# Shaping a nanobody against an SDR family oxidoreductase

The target, an SDR family oxidoreductase (possibly one domain of it) from an Actinomycetes bacterium: MTTVIRQRPCNSLDDISRQLREAFLALRQAIATESPVVIVVSAPDLLGQDSLEGAALATGLVGLMRAATFEGSSKGWHVNVLAVNPEEEPAAEMIEIASQHGSLKGQILNLSSGQFGKIVP

The starting nanobody, numbered sequentially rather than by an antibody scheme: QVQLVESGGGLVQAGDSLRLSCAASGRTSLLASMGWFRQAPGKERERVASIHLFYKTIDYADSVKGRFTISRDNAKRTLYLQMNTLKPEDTAVYYCAALSVINQLYWGQGTQVTVSS

A model of the two together, with the target as the first chain:
Amino acid sequence: MTTVIRQRPCNSLDDISRQLREAFLALRQAIATESPVVIVVSAPDLLGQDSLEGAALATGLVGLMRAATFEGSSKGWHVNVLAVNPEEEPAAEMIEIASQHGSLKGQILNLSSGQFGKIVP
Amino acid sequence: QVQLVESGGGLVQAGDSLRLSCAASGRTSLLASMGWFRQAPGKERERVASIHLFYKTIDYADSVKGRFTISRDNAKRTLYLQMNTLKPEDTAVYYCAALSVINQLYWGQGTQVTVSS
Repeated sequence: MTTVIRQRPCNSLDDISRQLREAFLALRQAIATESPVVIVVSAPDLLGQDSLEGAALATGLVGLMRAATFEGSSKGWHVNVLAVNPEEEPAAEMIEIASQHGSLKGQILNLSSGQFGKIVP
Repeated sequence: QVQLVESGGGLVQAGDSLRLSCAASGRTSLLASMGWFRQAPGKERERVASIHLFYKTIDYADSVKGRFTISRDNAKRTLYLQMNTLKPEDTAVYYCAALSVINQLYWGQGTQVTVSS
């Protein structure tokens, strides 16, 4: 079973600290047990399009993803981030792909809807 | 890693229908969205219709709403565009496109649709 570390609503510096601490501890434990993990963040927050608190948290979670993947690499362990819109739930098949696909290591996977037309002007 | 091949274009008269197909092959499991784009001579390429492969949300350009329908056959890994009530303004090269979860963009070679008045 894949553990999902989900960014939750964040309105304060204390919320940022709490959520990053929880993610840090979960990632360290998952590396030790070689357990599958996926991190889910707000796509608008990764782009800095909502709040300072959300952006700091989402970016911090990406930083934890990169560090955890590096730390676990000697064991063949990795973690990816799924970027979704806040109202969207990641599909179960995307959780599985993000946690177990061998070619995706330490990547931000864009699952937000509506992005296709923005990439092609 | 992903190859897209369009078919079904041709010369038709205004008011006719056509169905375009796009066969996808390769590592299609990482695709997040697929769509149809078109480019008329002297104009920029524009989005016609798109579908998100996981959420199934569909978007159409205003100029084709109610006339065109995008759909996908998961078993055949094929994207379709049903084009009804064609107009001369729909004359263009139609391209299939796919976007991966890591923002890699793939294009087919295109198929010509010509609508005579």

The site combines the target's hydrophobic Met94, Leu109, Leu111, Phe116 and Val120 with its acidic Glu88, Glu89 and Glu93. All three binder CDR loops and part of the framework meet it. Every structure and binding effect here is predicted, not measured.

Each round mutates the binder and is compared with the reference, the best design so far.

## The three CDR loops

Round 1: What do Leu30Phe, Val101Gln and Leu105Tyr do together?

Result: Computed binding goes down sharply. The original residues touch the target's Leu104, Met94, Leu109 and Val120. Added bulk or polarity may disturb these hydrophobic contacts, but the variant has no reliable pose, and no single mutation can be blamed.

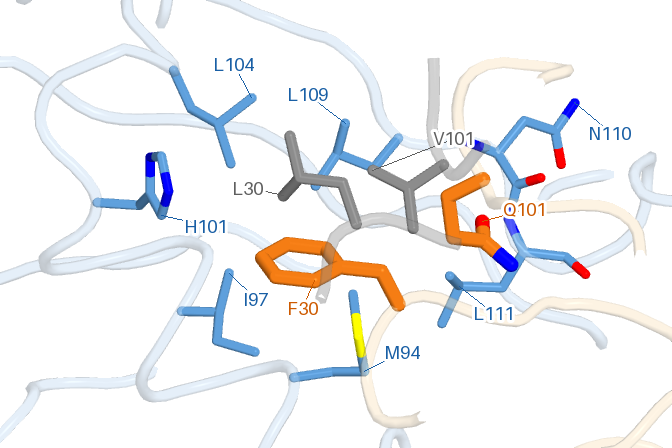
Val101Gln and Leu30Phe near the target's Met94, Leu104 and Leu109, with old side chains gray, new ones orange and target residues blue. Only one of the repeated predictions is pictured each time, with dashes for its possible hydrogen bonds; the text goes by what most predictions agree on, which may be fewer bonds.

Round 2: How does Tyr55Leu fare in CDR2?

Result: Computed binding goes down. Tyr55 lies against the target's Glu88, Glu89 and Leu111 and hydrogen-bonds to the Glu89 backbone. Leucine has neither ring nor hydroxyl, though the uncertain pose leaves open which matters.

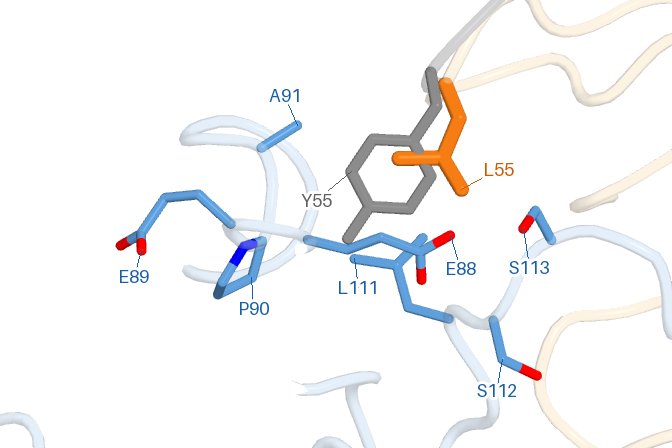
Tyr55Leu with the target's Glu88, Glu89 and Leu111.

Round 3: What follows from Val101Leu in CDR3?

Result: Computed binding holds about level, and the reference stays. Leucine loses contact with the target's Met94 but keeps Leu109 and the backbone-to-backbone hydrogen bond with Asn110, which may be enough.

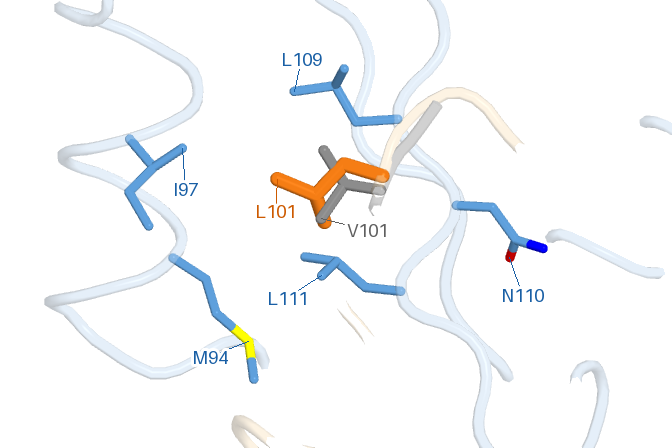
Val101Leu with the target's Met94, Leu109 and Asn110.

Round 4: What about Arg27Tyr, Tyr55Thr and Asn103Arg combined?

Result: Computed binding goes far down. In the reference, Arg27 only grazes the target's Ser103, while Tyr55 and Asn103 hydrogen-bond to its Glu89 and Asn110. The variant cannot be placed reliably, and the three effects cannot be separated.

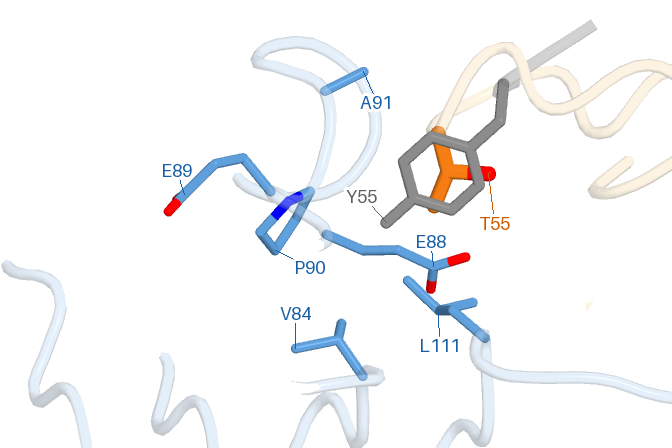
Tyr55Thr with the target's Glu88, Glu89 and Leu111.

Round 5: How does Tyr55Arg affect the design?

Result: Computed binding goes down. Arginine might seem a natural partner for the target's Glu88 and Glu89, but no dependable pose emerges. Positive charge apparently cannot replace the ring's packing.

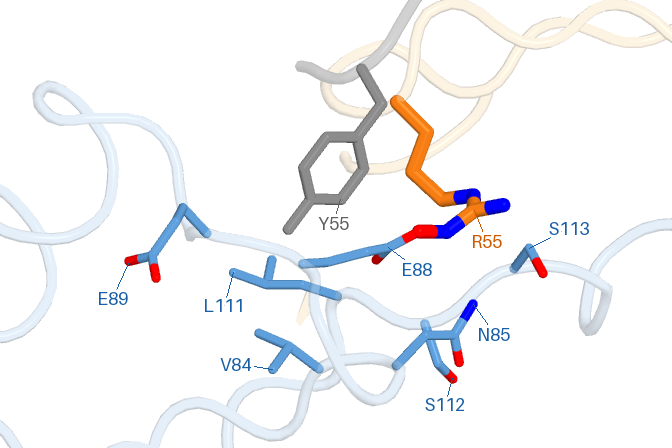
Tyr55Arg with the target's Glu88, Glu89 and Leu111.

Round 6: What does Leu30Arg do in CDR1?

Result: Computed binding goes down steeply. Leu30 rests on the target's Leu104, a hydrophobic neighbor that probably suits a charged group poorly. The variant's pose is too uncertain to confirm this.

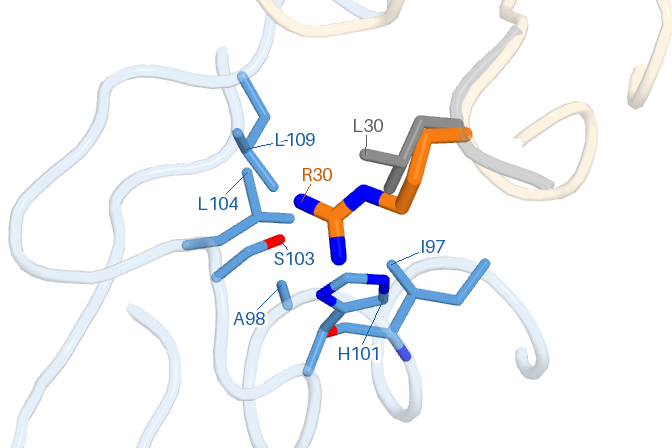
Leu30Arg, laid onto the earlier design's pose, with the target's Ile97, His101 and Leu104.

Round 7: What comes of the neighboring mutation, Ser29Tyr?

Result: Computed binding goes up, and this design becomes the reference. Serine hardly reaches the target's Ile97 and His101, whereas tyrosine packs against both. The larger ring likely covers surface that was left unused.

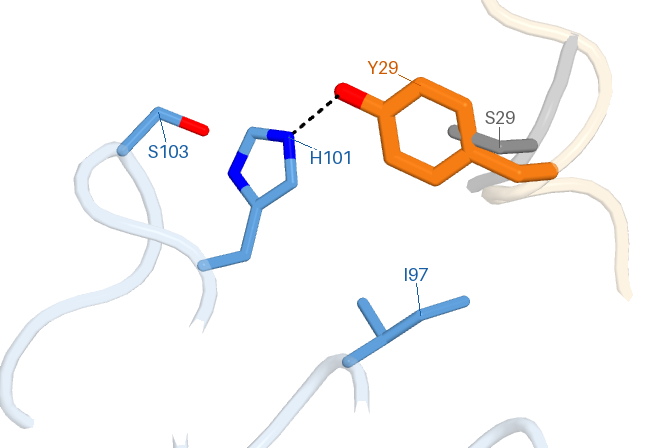
Ser29Tyr with the target's Ile97, His101 and Ser103.

## CDR2 and the helix face

Round 8: How does Tyr55Leu behave with Tyr29 in place?

Result: Again computed binding goes down. Leucine touches the target's Glu88 and Ser113 but gives up Leu111 and Glu89, including the hydrogen bond. The binder's His52 also loses contact with Ser113. Leucine seems a poor fit for the space the ring occupies.

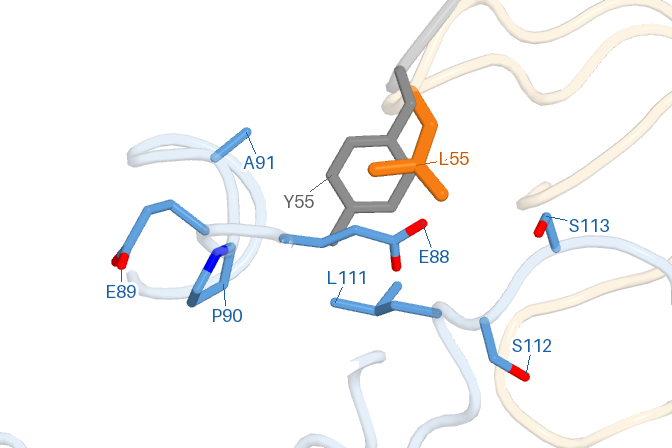
Tyr55Leu with the target's Glu88, Glu89, Leu111 and Ser113.

Round 9: What do Phe54Tyr, Tyr55Phe and Val101Met do as a set?

Result: Computed binding goes up, and all three enter the reference. Tyr54 trades the target's Ala91 for Ile97 while keeping Glu93, Met94 and Leu111. Phe55 keeps Glu88 and exchanges Glu89 and Leu111 for Val84 and Met94. Met101 leaves Met94, reaches Ile97 and Leu111, and retains Leu109 and the Asn110 backbone bond.

Hydrophobic packing may be better overall, though no one mutation can take the credit. The tyrosine hydrogen bond at binder position 55 is evidently dispensable in this combination.

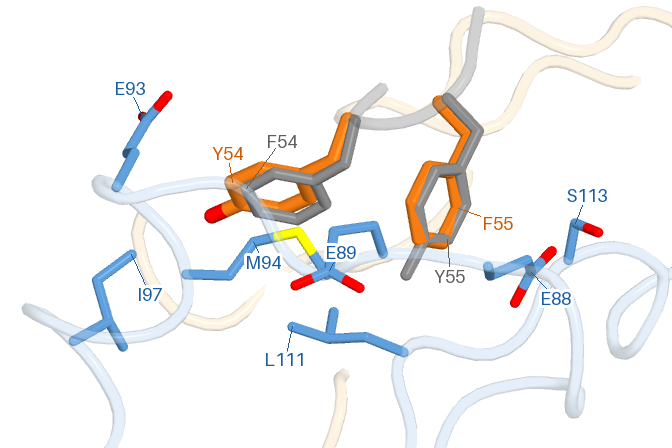
Tyr55Phe and Phe54Tyr with the target's Glu88, Glu93, Met94, Ile97 and Leu111.

Round 10: Where does Phe55Ile lead?

Result: Computed binding goes down by a wide margin. Isoleucine loses the target's Val84 and Met94 and touches Glu88 and Ser113, as leucine does. This suggests the position needs a flat aromatic ring, beyond hydrophobicity alone.

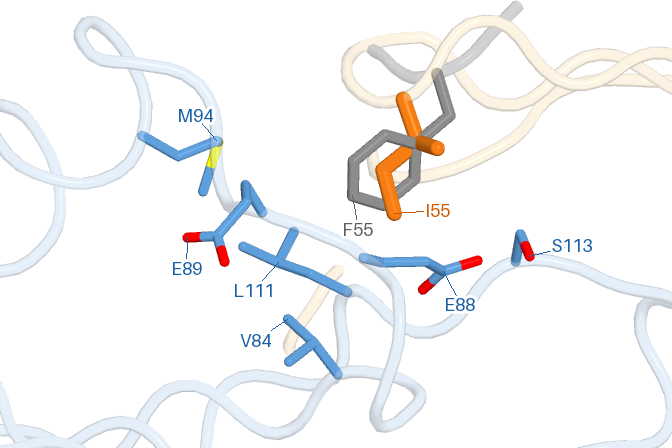
Phe55Ile with the target's Val84, Glu88, Met94 and Ser113.

Round 11: What happens with His52Leu?

Result: Computed binding goes down heavily. His52 hydrogen-bonds to the backbone of the target's Leu111, which a leucine side chain cannot do. That loss is a plausible cause, although the variant lacks a trustworthy pose.

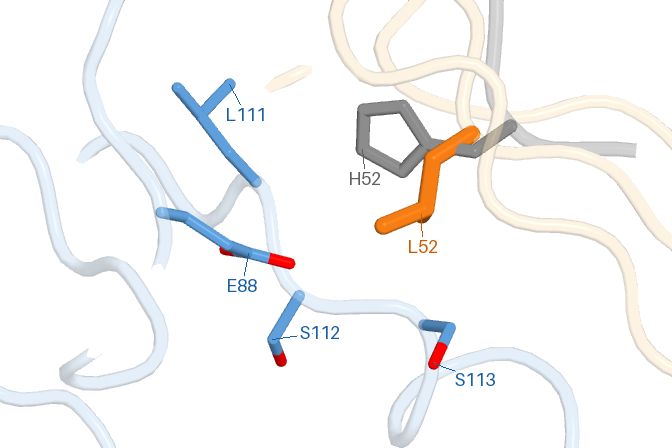
His52Leu with the target's Leu111, Ser112 and Ser113.

## The patch around the target's Phe116

Round 12: What is the effect of Leu105Ser?

Result: Computed binding goes a long way down. Leu105 packs against the target's Phe116 in the reference, while serine makes no lasting contact. The binder's Leu99 also loses the target's Ile119, and a new contact from the binder's Phe37 to Gly117 does not compensate. A small polar residue probably leaves this hydrophobic patch poorly covered.

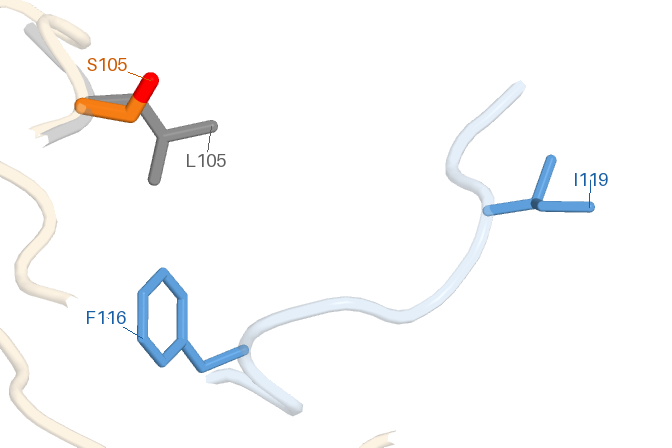
Leu105Ser with the target's Phe116 and Ile119.

Round 13: How does Ala97Pro play out?

Result: Computed binding goes up, and the reference takes on Pro97. Like alanine, proline touches the target's Phe116. Elsewhere, the binder's Leu105 gains the target's Val120, while the binder's Leu30 loses Leu104. These contacts do not clearly explain the gain; proline may stiffen the base of CDR3.

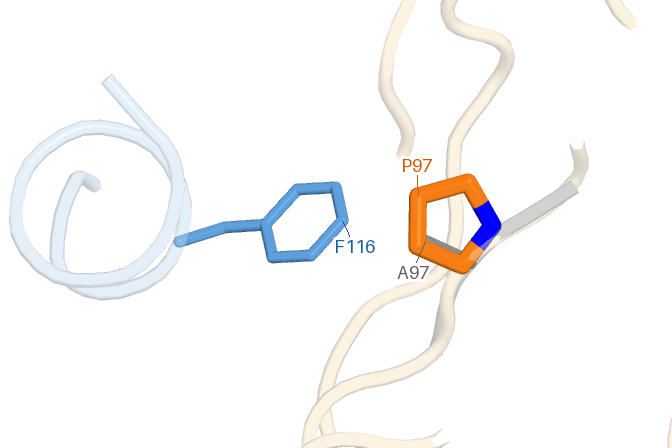
Ala97Pro with the target's Phe116.

## Across the CDR loops

Round 14: What do His52Asn, Tyr54Phe and Phe55Tyr produce together?

Result: Computed binding goes down sharply, and the pose is unresolved. Both rings revert to their starting forms, which touch the target well in earlier designs. Suspicion therefore falls on losing His52 and its bond to the target's Leu111, but that mutation is not isolated.

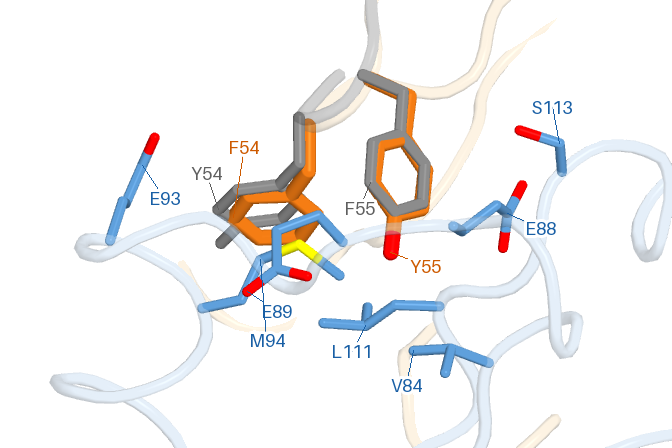
Phe55Tyr and Tyr54Phe with the target's Glu88, Glu93, Met94 and Leu111.

Round 15: What about Tyr29Ser, Gly35Asn and Leu99Met?

Result: Computed binding goes far down. Tyr29Ser removes the ring lying on the target's Ile97, His101 and Ser103. Gly35 just brushes the target's Phe116, and Leu99 packs on Gln115, Phe116 and Ile119, so their replacements could crowd that patch. With no reliable pose, the blame cannot be divided.

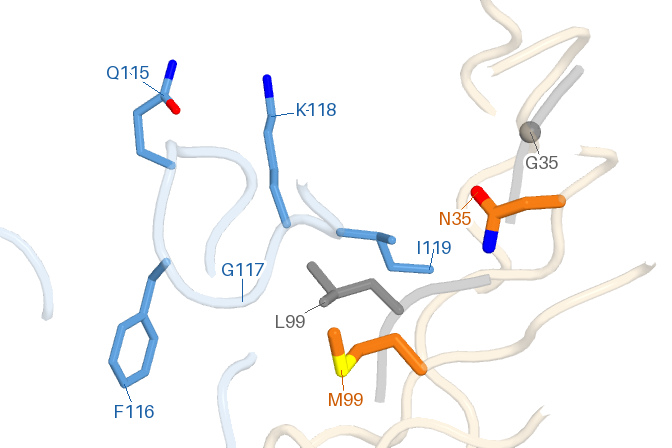
Leu99Met and Gly35Asn with the target's Gln115, Phe116 and Ile119.

Round 16: How do Tyr29Lys, Phe55Asp and Ile102Val fare?

Result: Computed binding goes down steeply. Two packing rings become charged groups, and aspartate could repel the target's Glu88. Ile102 only skims the target's strand from Gln107 to Leu109. The pose is uncertain, and the individual effects are unknown.

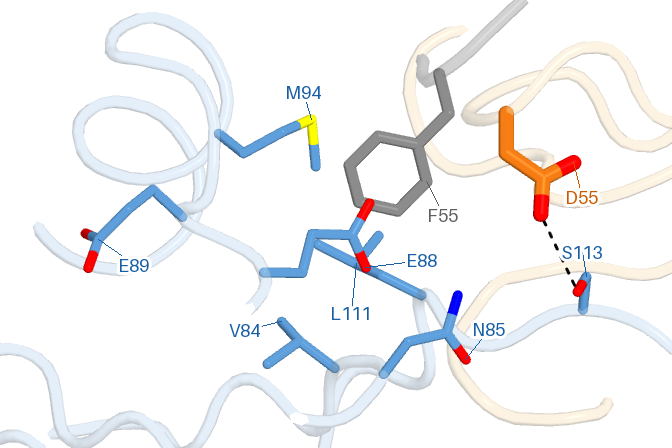
Phe55Asp with the target's Glu88, Glu89 and Met94.

Round 17: What does Met101Phe do?

Result: Computed binding goes down greatly. Met101 fits against the target's Leu109 and Leu111 while its backbone bonds to Asn110. Valine, leucine and methionine all sit here, so a rigid ring may be too bulky, though no convincing pose shows this.

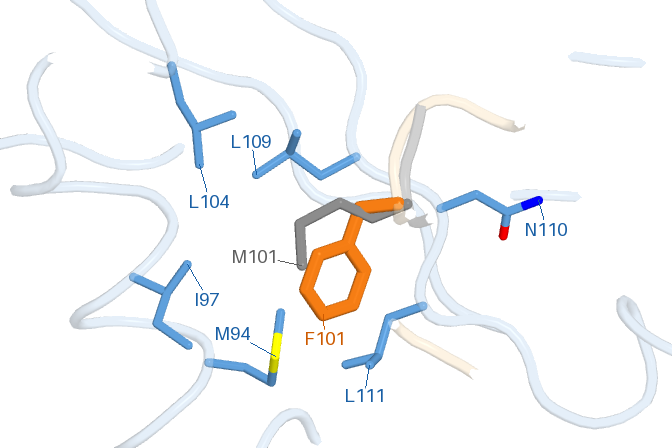
Met101Phe with the target's Leu109, Asn110 and Leu111.

## The whole interface

The best design comes from round 13 and carries Ser29Tyr, Phe54Tyr, Tyr55Phe, Ala97Pro and Val101Met. Its computed binding is far above the starting design's, and its predicted interface is moderately confident.

Its sequence: QVQLVESGGGLVQAGDSLRLSCAASGRTYLLASMGWFRQAPGKERERVASIHLYFKTIDYADSVKGRFTISRDNAKRTLYLQMNTLKPEDTAVYYCPALSMINQLYWGQGTQVTVSS

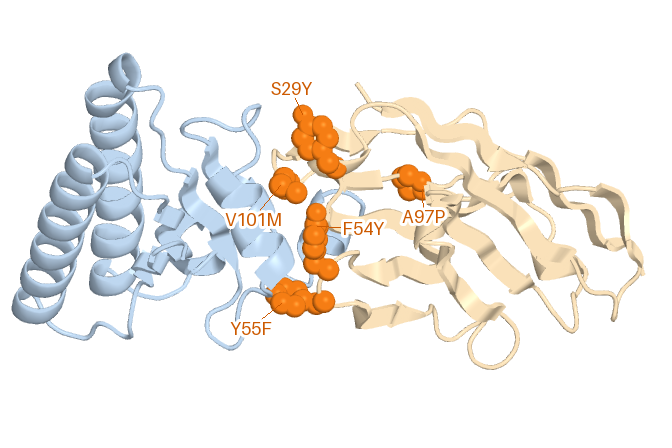
The final complex, with the target pale blue, the binder pale orange and side chains that differ from the start as orange spheres.

What does this target want from a binder? The predictions favor aromatic rings along its helix face: Tyr29 against the target's Ile97 and His101, Tyr54 against Glu93, Met94, Ile97 and Leu111, and Phe55 against Glu88 and Met94.

They favor keeping two hydrogen bonds to the target's backbone, from the binder's His52 to Leu111 and from the backbone of binder position 101 to Asn110. That position appears to suit a hydrophobic, non-aromatic side chain such as methionine.

The target's Phe116, Ile119 and Val120 appear to want close, largely hydrophobic cover. The binder's Pro97 and Leu105 contribute, along with Phe37, Leu99 and Trp107, whose roles are not tested singly.

On the binder, the predictions argue against leucine, isoleucine or arginine at 55, arginine at 30, leucine at 52, phenylalanine at 101 and serine at 105.